User: The target is thiamine biosynthesis protein ThiS from the Terrabacteria group.

Target sequence: MRVILHGDLRRFGEALEVEAKTPKEALEKLGIPLEEAWLLAVGGRMVEPHEEVEGPPDLTAIPHRAPGSAGRRGG

Starting antibody Fv, with heavy (HC) and light (LC) chains each numbered sequentially: VH: EVKLEESGGGLVQPGGSMKLSCVASRFSFDLYLVNWVRQSPEKGLEWVAQILDVDGSRATHYAESVKGRFTISRDDSKSSVYLQMNNLRAEDTGIYYCTGPYFDNWGQGTLVTVSA VL: DIVMTQAAPSVPVTPGESVSISCRSSKSLDGPWGIIKLYWFLQRPGQSPQLLIYRASERASGVPDRFSGSGSGTAFTLRISRVEAEDVGVYYCMQFHRGRLTFGAGTKLELK

Predicted starting complex, target first:
């Protein structure tokens, strides 16, 4: 599968080819810590790391961002 | 920093239509996923629809209670996500929120009242 | 769909007390590496939901450390130590497994 990386995950590359059947396997083979990937998607469908994925759609990985309170503005 | 604002709510008759807007003060990579969530006294918070837009792919998903009646869409040039609501029913009454992918940004909500 | 159940509709509390709010899921939310997409929100009167906890136990930025989350599998707990008056509101749990959101019915924290 091809793994498309966003945000800080791009320190590993922007798009990487890997032979894998699950997002977990793909990220492990690429040396990407799983806890850094928040959203994993294939063909517009969000998937879990251990889920076997089929077909040609690329795996998109979006990095974790620590959520904050919406009320904190200006400092 | 992203701020979300909902608008377009109001009073509507059963069977009517309404279009809600969710405007982001700054469209960012954090808006890969936008959800509409509604709230009523009877059901509390209830997910309604989502739009996922990553890597040139755009996918939409709906709660069964609204499928076929509601359509979510987005227009990046206007920093906006929309919810077109058709064939409205009394049970669609509630406050409608939009929220981003990390659930730490919610709009103020817009009230939809479906009443004869 | 995964059904989220908050069995207590309300919990009375005296300021300064500690309380726990429970949430159960109809299916296990465990991931293979302990990544659990379980969230807690506070909704104060007249306000939008505010995220408190993500991944079952991680505090969102700016949330006081008197809020803590715990649990795995199908059973989750939000603990609030030394409750303050500003903590009054409705607490919701939410799951986000496979990108689908379902919420508990909410638990109202009320001052005695």
């Amino acid at each position: 599968m091809r793994v498309i990386l966003h945000g800080d995950l791009r320190r590993f590359g922007e798009a990487l080819e890997v032979e894998a059947k699950t997002p977990k396997e793909a990220l492990e083979k690429l040396g990407i810590p799983l806890e850094e990937a928040w959203l994993l998607a294939v063909g517009g469908r969000m998937v879990e790391p251990h889920e076997e994925v089929e077909g040609p759609p690329d795996l998109t990985a979006i990095p974790h961002r620590a959520p904050g309170s919406a009320g904190r503005r200006g400092g | 920093e992203v701020k979300l604002e909902e608008s377009g709510g109001g009073l509507v008759q059963p069977g009517g239509s309404m279009k809600l807007s969710c405007v982001a003060s700054r469209f960012s990579f954090d808006l890969y996923l936008v959800n509409w969530v509604r709230q009523s006294p009877e059901k509390g918070l209830e997910w309604v629809a989502q739009i996922l837009d990553v890597d040139g792919s755009r996918a939409t998903h709906y709660a069964e209670s609204v499928k076929g009646r509601f359509t979510i869409s987005r227009d990046d040039s206007k920093s906006s996500v929309y919810l077109q609501m058709n064939n409205l029913r009394a049970e669609d009454t509630g406050i409608y929120y939009c929220t981003g992918p990390y659930f730490d940004n919610w709009g103020q909500g817009t009230l939809v009242t479906v009443s004869a | 769909d995964i059904v989220m159940t908050q069995a207590a509709p309300s919990v009375p509390v005296t300021p300064g007390e500690s309380v726990s709010i429970s949430c159960r899921s109809s299916k296990s939310l465990d991931g293979p590496w302990g990544i659990i997409k379980l969230y807690w929100f506070l909704q104060r009167p007249g306000q939008s939901p505010q995220l408190l906890i993500y991944r079952a136990s991680e505090r969102a930025s700016g949330v006081p450390d008197r809020f803590s989350g715990s649990g795995s599998g199908t059973a989750f707990t939000l603990r609030i130590s030394r409750v303050e008056a500003e903590d009054v509101g409705v607490y919701y749990c939410m799951q986000f497994h496979r990108g689908r959101l379902t919420f508990g019915a909410g638990t109202k924290l009320e001052l005695k």

Reply: Every structure and outcome here is predicted, with no binding measurements involved.

User: Would HC D55S+N105Y hurt the binder's grip on the target?

Reply: Yes, it is predicted to weaken binding. HC D55 rests against target I4 and hydrogen-bonds to H6 and T60, while HC N105 only grazes target R65. Serine may be too short to keep those bonds, but the variant cannot be placed reliably.

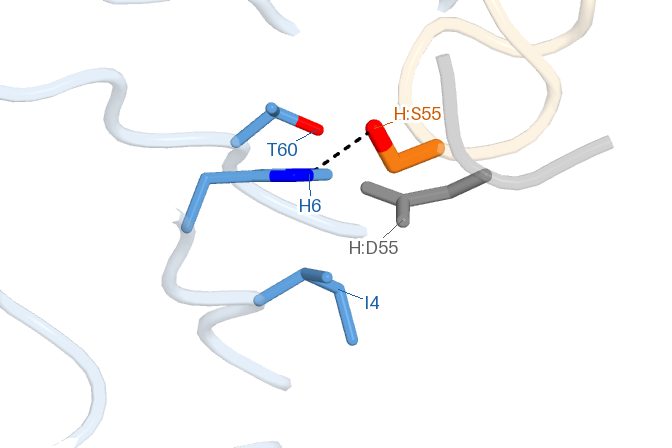
HC D55S, with the old side chain gray, the new one orange, and target I4, H6 and T60 blue. Only one of the repeated predictions is pictured each time, with dashes for its possible hydrogen bonds; a bond that most other predictions lack is treated as absent in the text.

User: After HC D55Q + LC S61N, how well does it bind?

Reply: Probably less well than the starting design. Glutamine may overshoot HC D55's hydrogen-bond partners, and LC S61 originally meets target G68 and shares a backbone hydrogen bond with P67. With no dependable new structure, either mutation could be responsible.

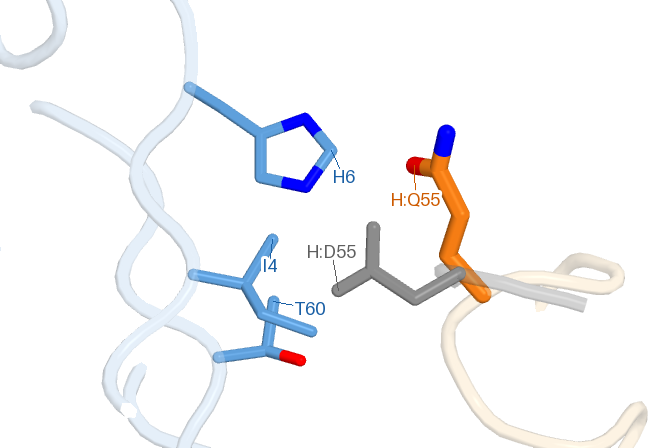
HC D55Q, laid onto the earlier pose, with target I4, H6 and T60.

User: Hypothetically, would LC R98K make binding worse or better?

Reply: Neither, by prediction, so it is not kept. Lysine retains the backbone hydrogen bond to target E48 and packs there, but loses the E51 salt bridge. Salt bridges from HC D30 and LC K37 also disappear, suggesting these pairings are dispensable.

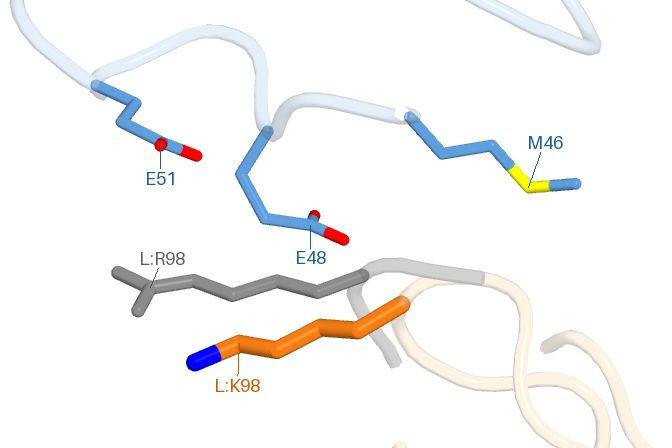
LC R98K with target M46, E48 and E51.

User: Would HC F103L + LC Y39N loosen the grip?

Reply: Yes, weaker binding is expected. HC F103 has no lasting target contact and LC Y39 merely brushes target W38, so contacts explain little. The variant's placement is uncertain; perhaps these rings support the binding loops.

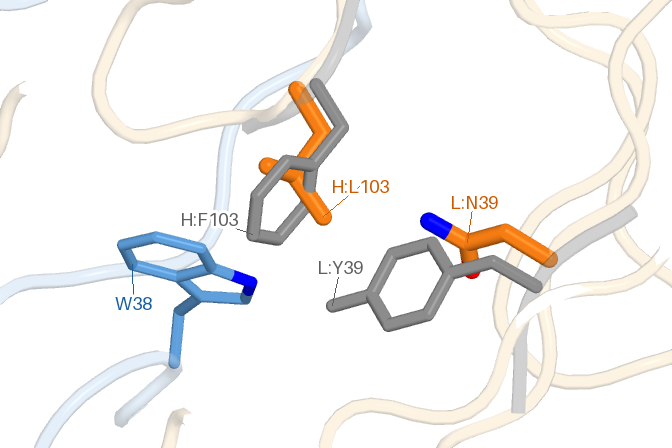
HC F103L + LC Y39N with target W38.

User: How well does it bind after HC L33K?

Reply: Probably less well. Leucine lies against target M46, and the lysine variant finds no convincing position. A charge likely suits this hydrophobic surface poorly.

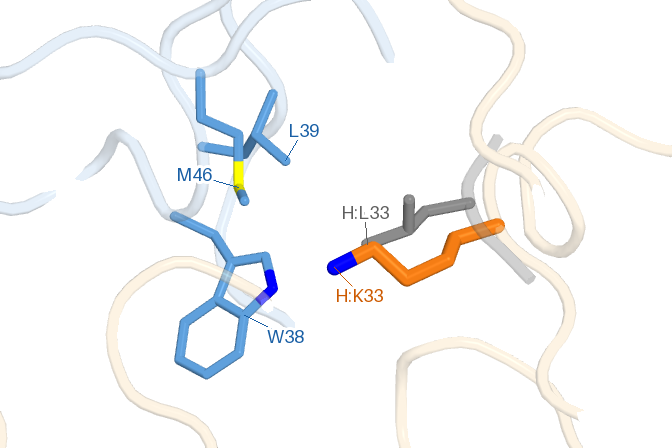
HC L33K with target W38, L39 and M46.

User: Would HC P101R + LC F96I make binding worse or better?

Reply: Worse, by prediction. Both original residues touch target W38, and LC F96 also covers target M46. No trustworthy pose emerges, but adding a bulky charge and removing a ring may disrupt this nonpolar packing.

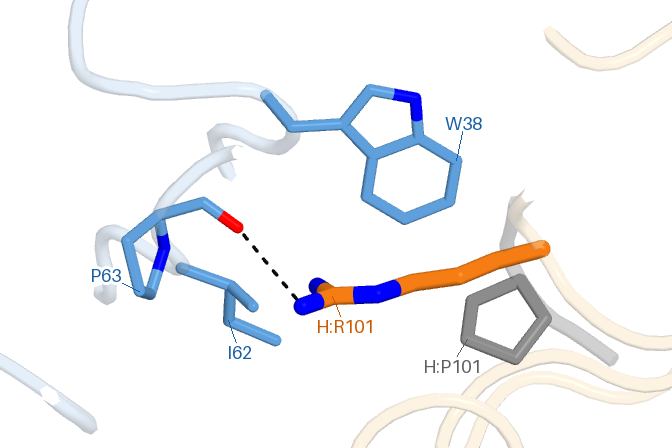
HC P101R with target W38, I62 and P63.

User: Would HC S57Y+D104F hurt the grip?

Reply: No, predicted binding improves greatly, making this the best design so far. Where serine had no stable contact, HC Y57 reaches target G43 and D58, hydrogen-bonding to the latter. HC F104 stays against target P67 but gives up aspartate's R65 salt bridge and G68 backbone hydrogen bond.

Elsewhere, LC K37 and Y39 gain hydrogen bonds to target W38, while HC D30 and LC K37 lose salt bridges. Aromatic packing and new hydrogen bonds plausibly outweigh the lost charge pairs, though neither mutation can be credited alone.

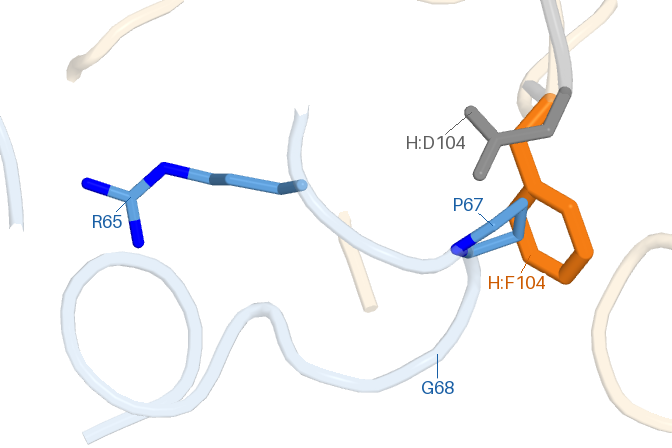
HC D104F with target R65, P67 and G68.

User: Building on that, how well does it bind after HC S28G+V54T?

Reply: Probably less well. HC G28 loses a glancing contact with target R72, while HC T54 touches target T60 as valine did. Target W38 loses HC Y32's packing and its hydrogen bond from LC K37, which returns to target E48. Extra flexibility or polarity may unsettle the loops.

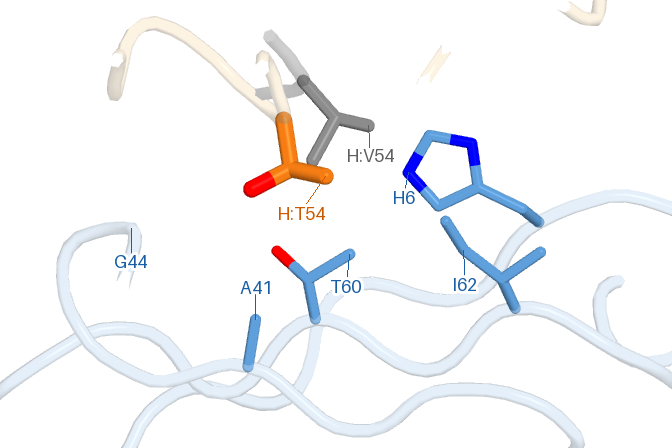
HC V54T with target H6, T60 and I62.

User: Would HC Y32F make binding worse or better?

Reply: Better, by prediction, and it carries forward. The ring keeps target W38 and I62 but leaves L39, and HC Y57 gains contact with target G44. Only a hydroxyl is removed, suggesting this hydrophobic patch prefers a nonpolar ring.

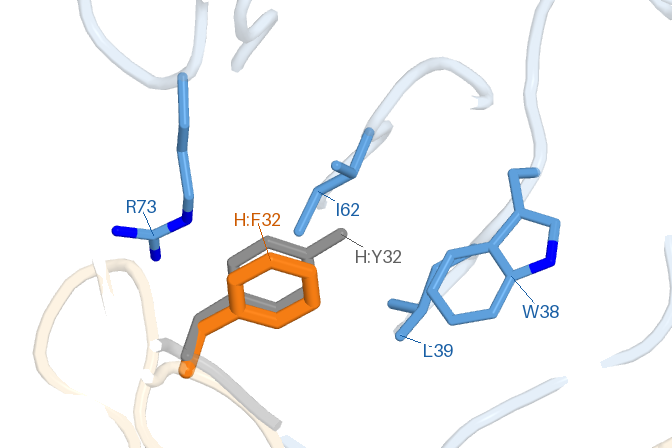
HC Y32F with target W38, L39 and I62.

User: Would HC F29I+D30N weaken its hold?

Reply: No, predicted binding holds steady, and the pair is not kept. HC position 29 has no lasting target contact either way. HC N30 loses aspartate's contact with target R73, apparently a minor one.

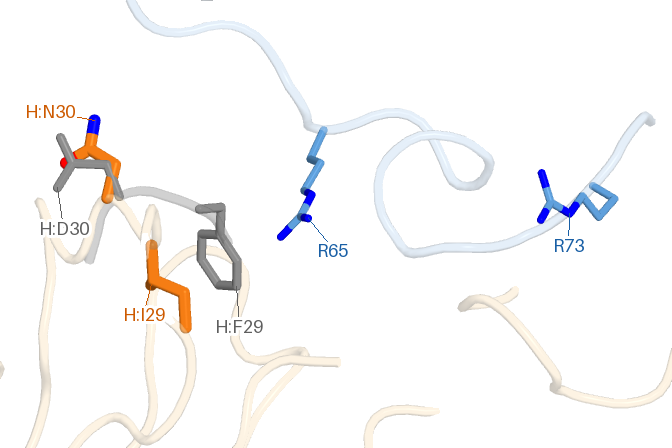
HC F29I+D30N with target R65 and R73.

User: After HC D30E, how well does it bind?

Reply: Probably about as well, so HC D30 stays. The longer acid trades contact with target R73 for an R65 salt bridge, which may barely repay the cost of displacing water.

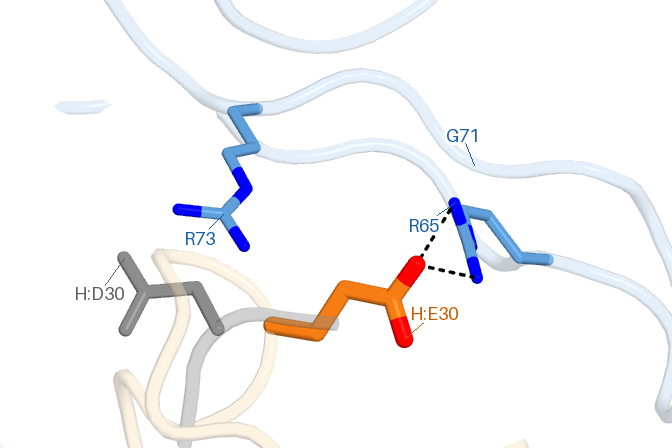
HC D30E with target R65, G71 and R73.

User: Would HC D55P+F104E make binding worse or better?

Reply: Far worse, by prediction. HC P55 still touches target H6 but loses I4, T60 and aspartate's hydrogen bonds, which proline's side chain cannot make. HC E104 swaps packing against target A66 and P67 for an R65 salt bridge. The binder shifts, and HC Y57 loses target D58. Either mutation could drive the decline.

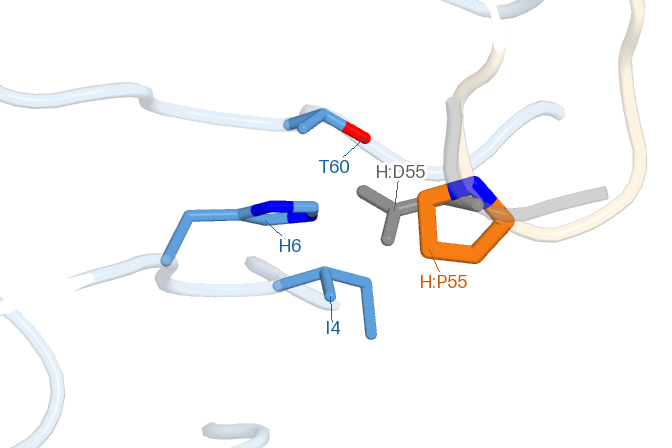
HC D55P with target I4, H6 and T60.

User: Would LC G31K+G99S hurt the grip?

Reply: No, it is expected to improve it, and this round supplies the best design so far. LC K31 forms a salt bridge with target E48 where glycine had no steady contact. LC S99, like glycine, only skims target M46. Nearby, LC W33 gains target K24, while LC R98 leaves target E48 and approaches the positive R45. The new bridge is a plausible cause, although it is not isolated.

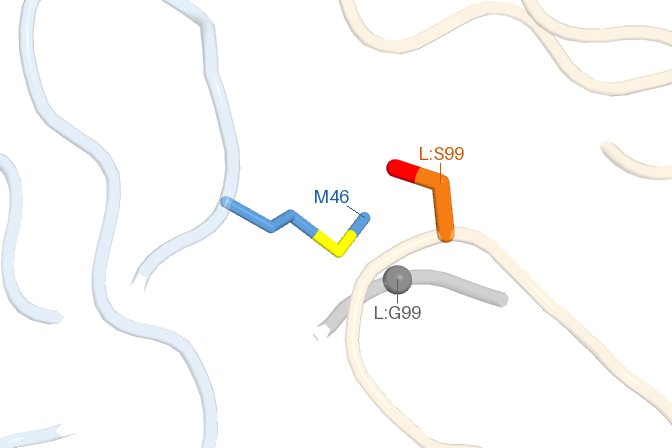
LC G99S with target M46.

User: How well does that design bind after LC R98E?

Reply: Probably less well. Arginine pairs with target E51 despite nearby R45, whereas glutamate holds no contact. LC W33 and H97 also lose target H50 and E48, respectively. Since lysine lost the E51 bridge harmlessly, the likelier problem is negative charge near target E48 and E51.

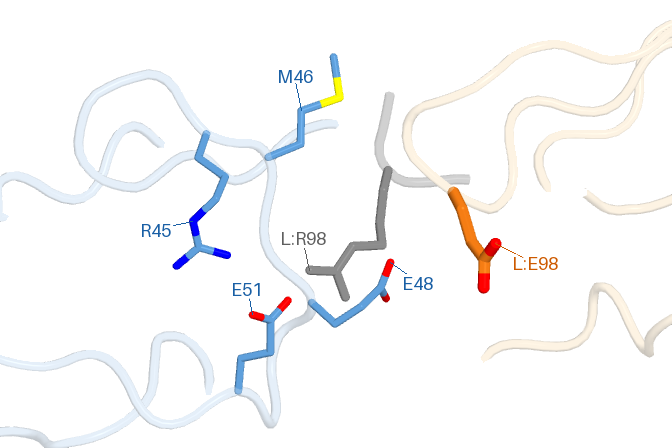
LC R98E with target R45, E48 and E51.

User: Would LC Y54F make binding worse or better?

Reply: Neither, as modelled, so tyrosine stays. This framework ring keeps target H64 but loses P67, suggesting the hydroxyl adds little.

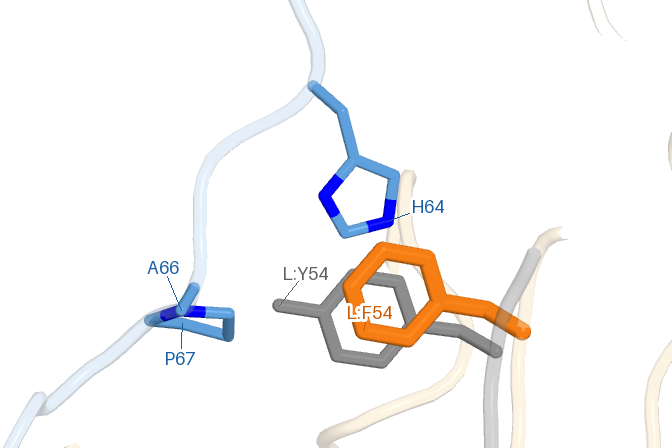
LC Y54F with target H64, A66 and P67.

User: Would HC F32I+L33G loosen the grip?

Reply: Yes, predicted binding falls sharply. HC F32 and L33 both press against target W38, with the ring also reaching I62. The variant has no reliable pose; shrinking both side chains probably strips away hydrophobic packing.

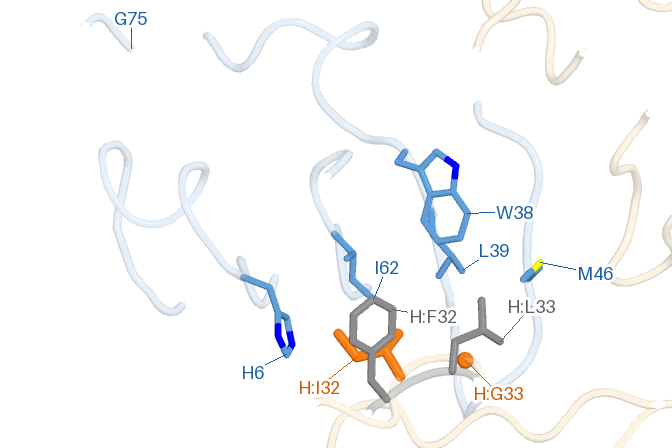
HC F32I+L33G with target W38, L39, M46 and I62.

User: After HC F29G+Y102W, how well does it bind?

Reply: Probably about as well, so neither is kept. HC G29 loses a faint touch on target R65. HC W102 reproduces tyrosine's packing against target W38, H64 and R65 and its hydrogen bond to the P63 backbone, so either ring seems to fit.

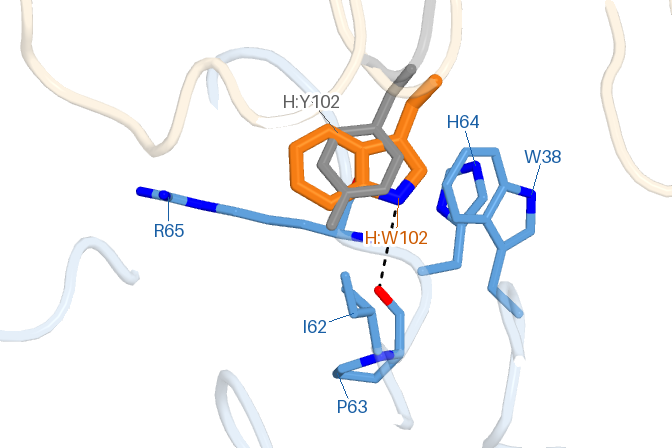
HC Y102W with target W38, P63, H64 and R65.

User: Which design is best overall?

Reply: The one carrying HC Y32F+S57Y+D104F and LC G31K+G99S. It is predicted to bind far better than the start, with a confidently modelled interface.

Its sequence: VH: EVKLEESGGGLVQPGGSMKLSCVASRFSFDLFLVNWVRQSPEKGLEWVAQILDVDGYRATHYAESVKGRFTISRDDSKSSVYLQMNNLRAEDTGIYYCTGPYFFNWGQGTLVTVSA VL: DIVMTQAAPSVPVTPGESVSISCRSSKSLDKPWGIIKLYWFLQRPGQSPQLLIYRASERASGVPDRFSGSGSGTAFTLRISRVEAEDVGVYYCMQFHRSRLTFGAGTKLELK

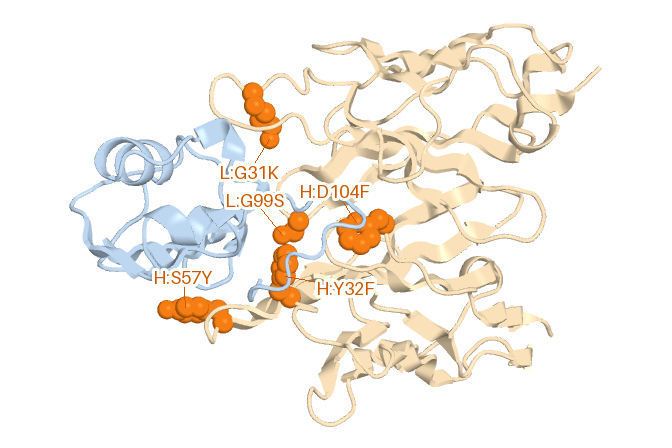
The final complex, with the target pale blue, the binder pale orange and side chains differing from the start as orange spheres.

User: What does this target want from a binder?

Reply: The predictions favor nonpolar side chains at HC 32, HC 33 and LC 96, around target W38, M46 and I62. They favor aromatics at HC 102 and 104 along target P63 to P67, and hydrogen bonds from HC D55 to target H6 and T60 and from HC Y57 to target D58. Positive residues at LC 31 and 98 suit target E48 and E51. Several of these preferences rest on paired mutations.

They disfavor lysine at HC 33, glutamate at LC 98, and combinations that replace HC D55 or shrink the side chains around target W38. Adding a salt bridge to target R65 brings no predicted gain.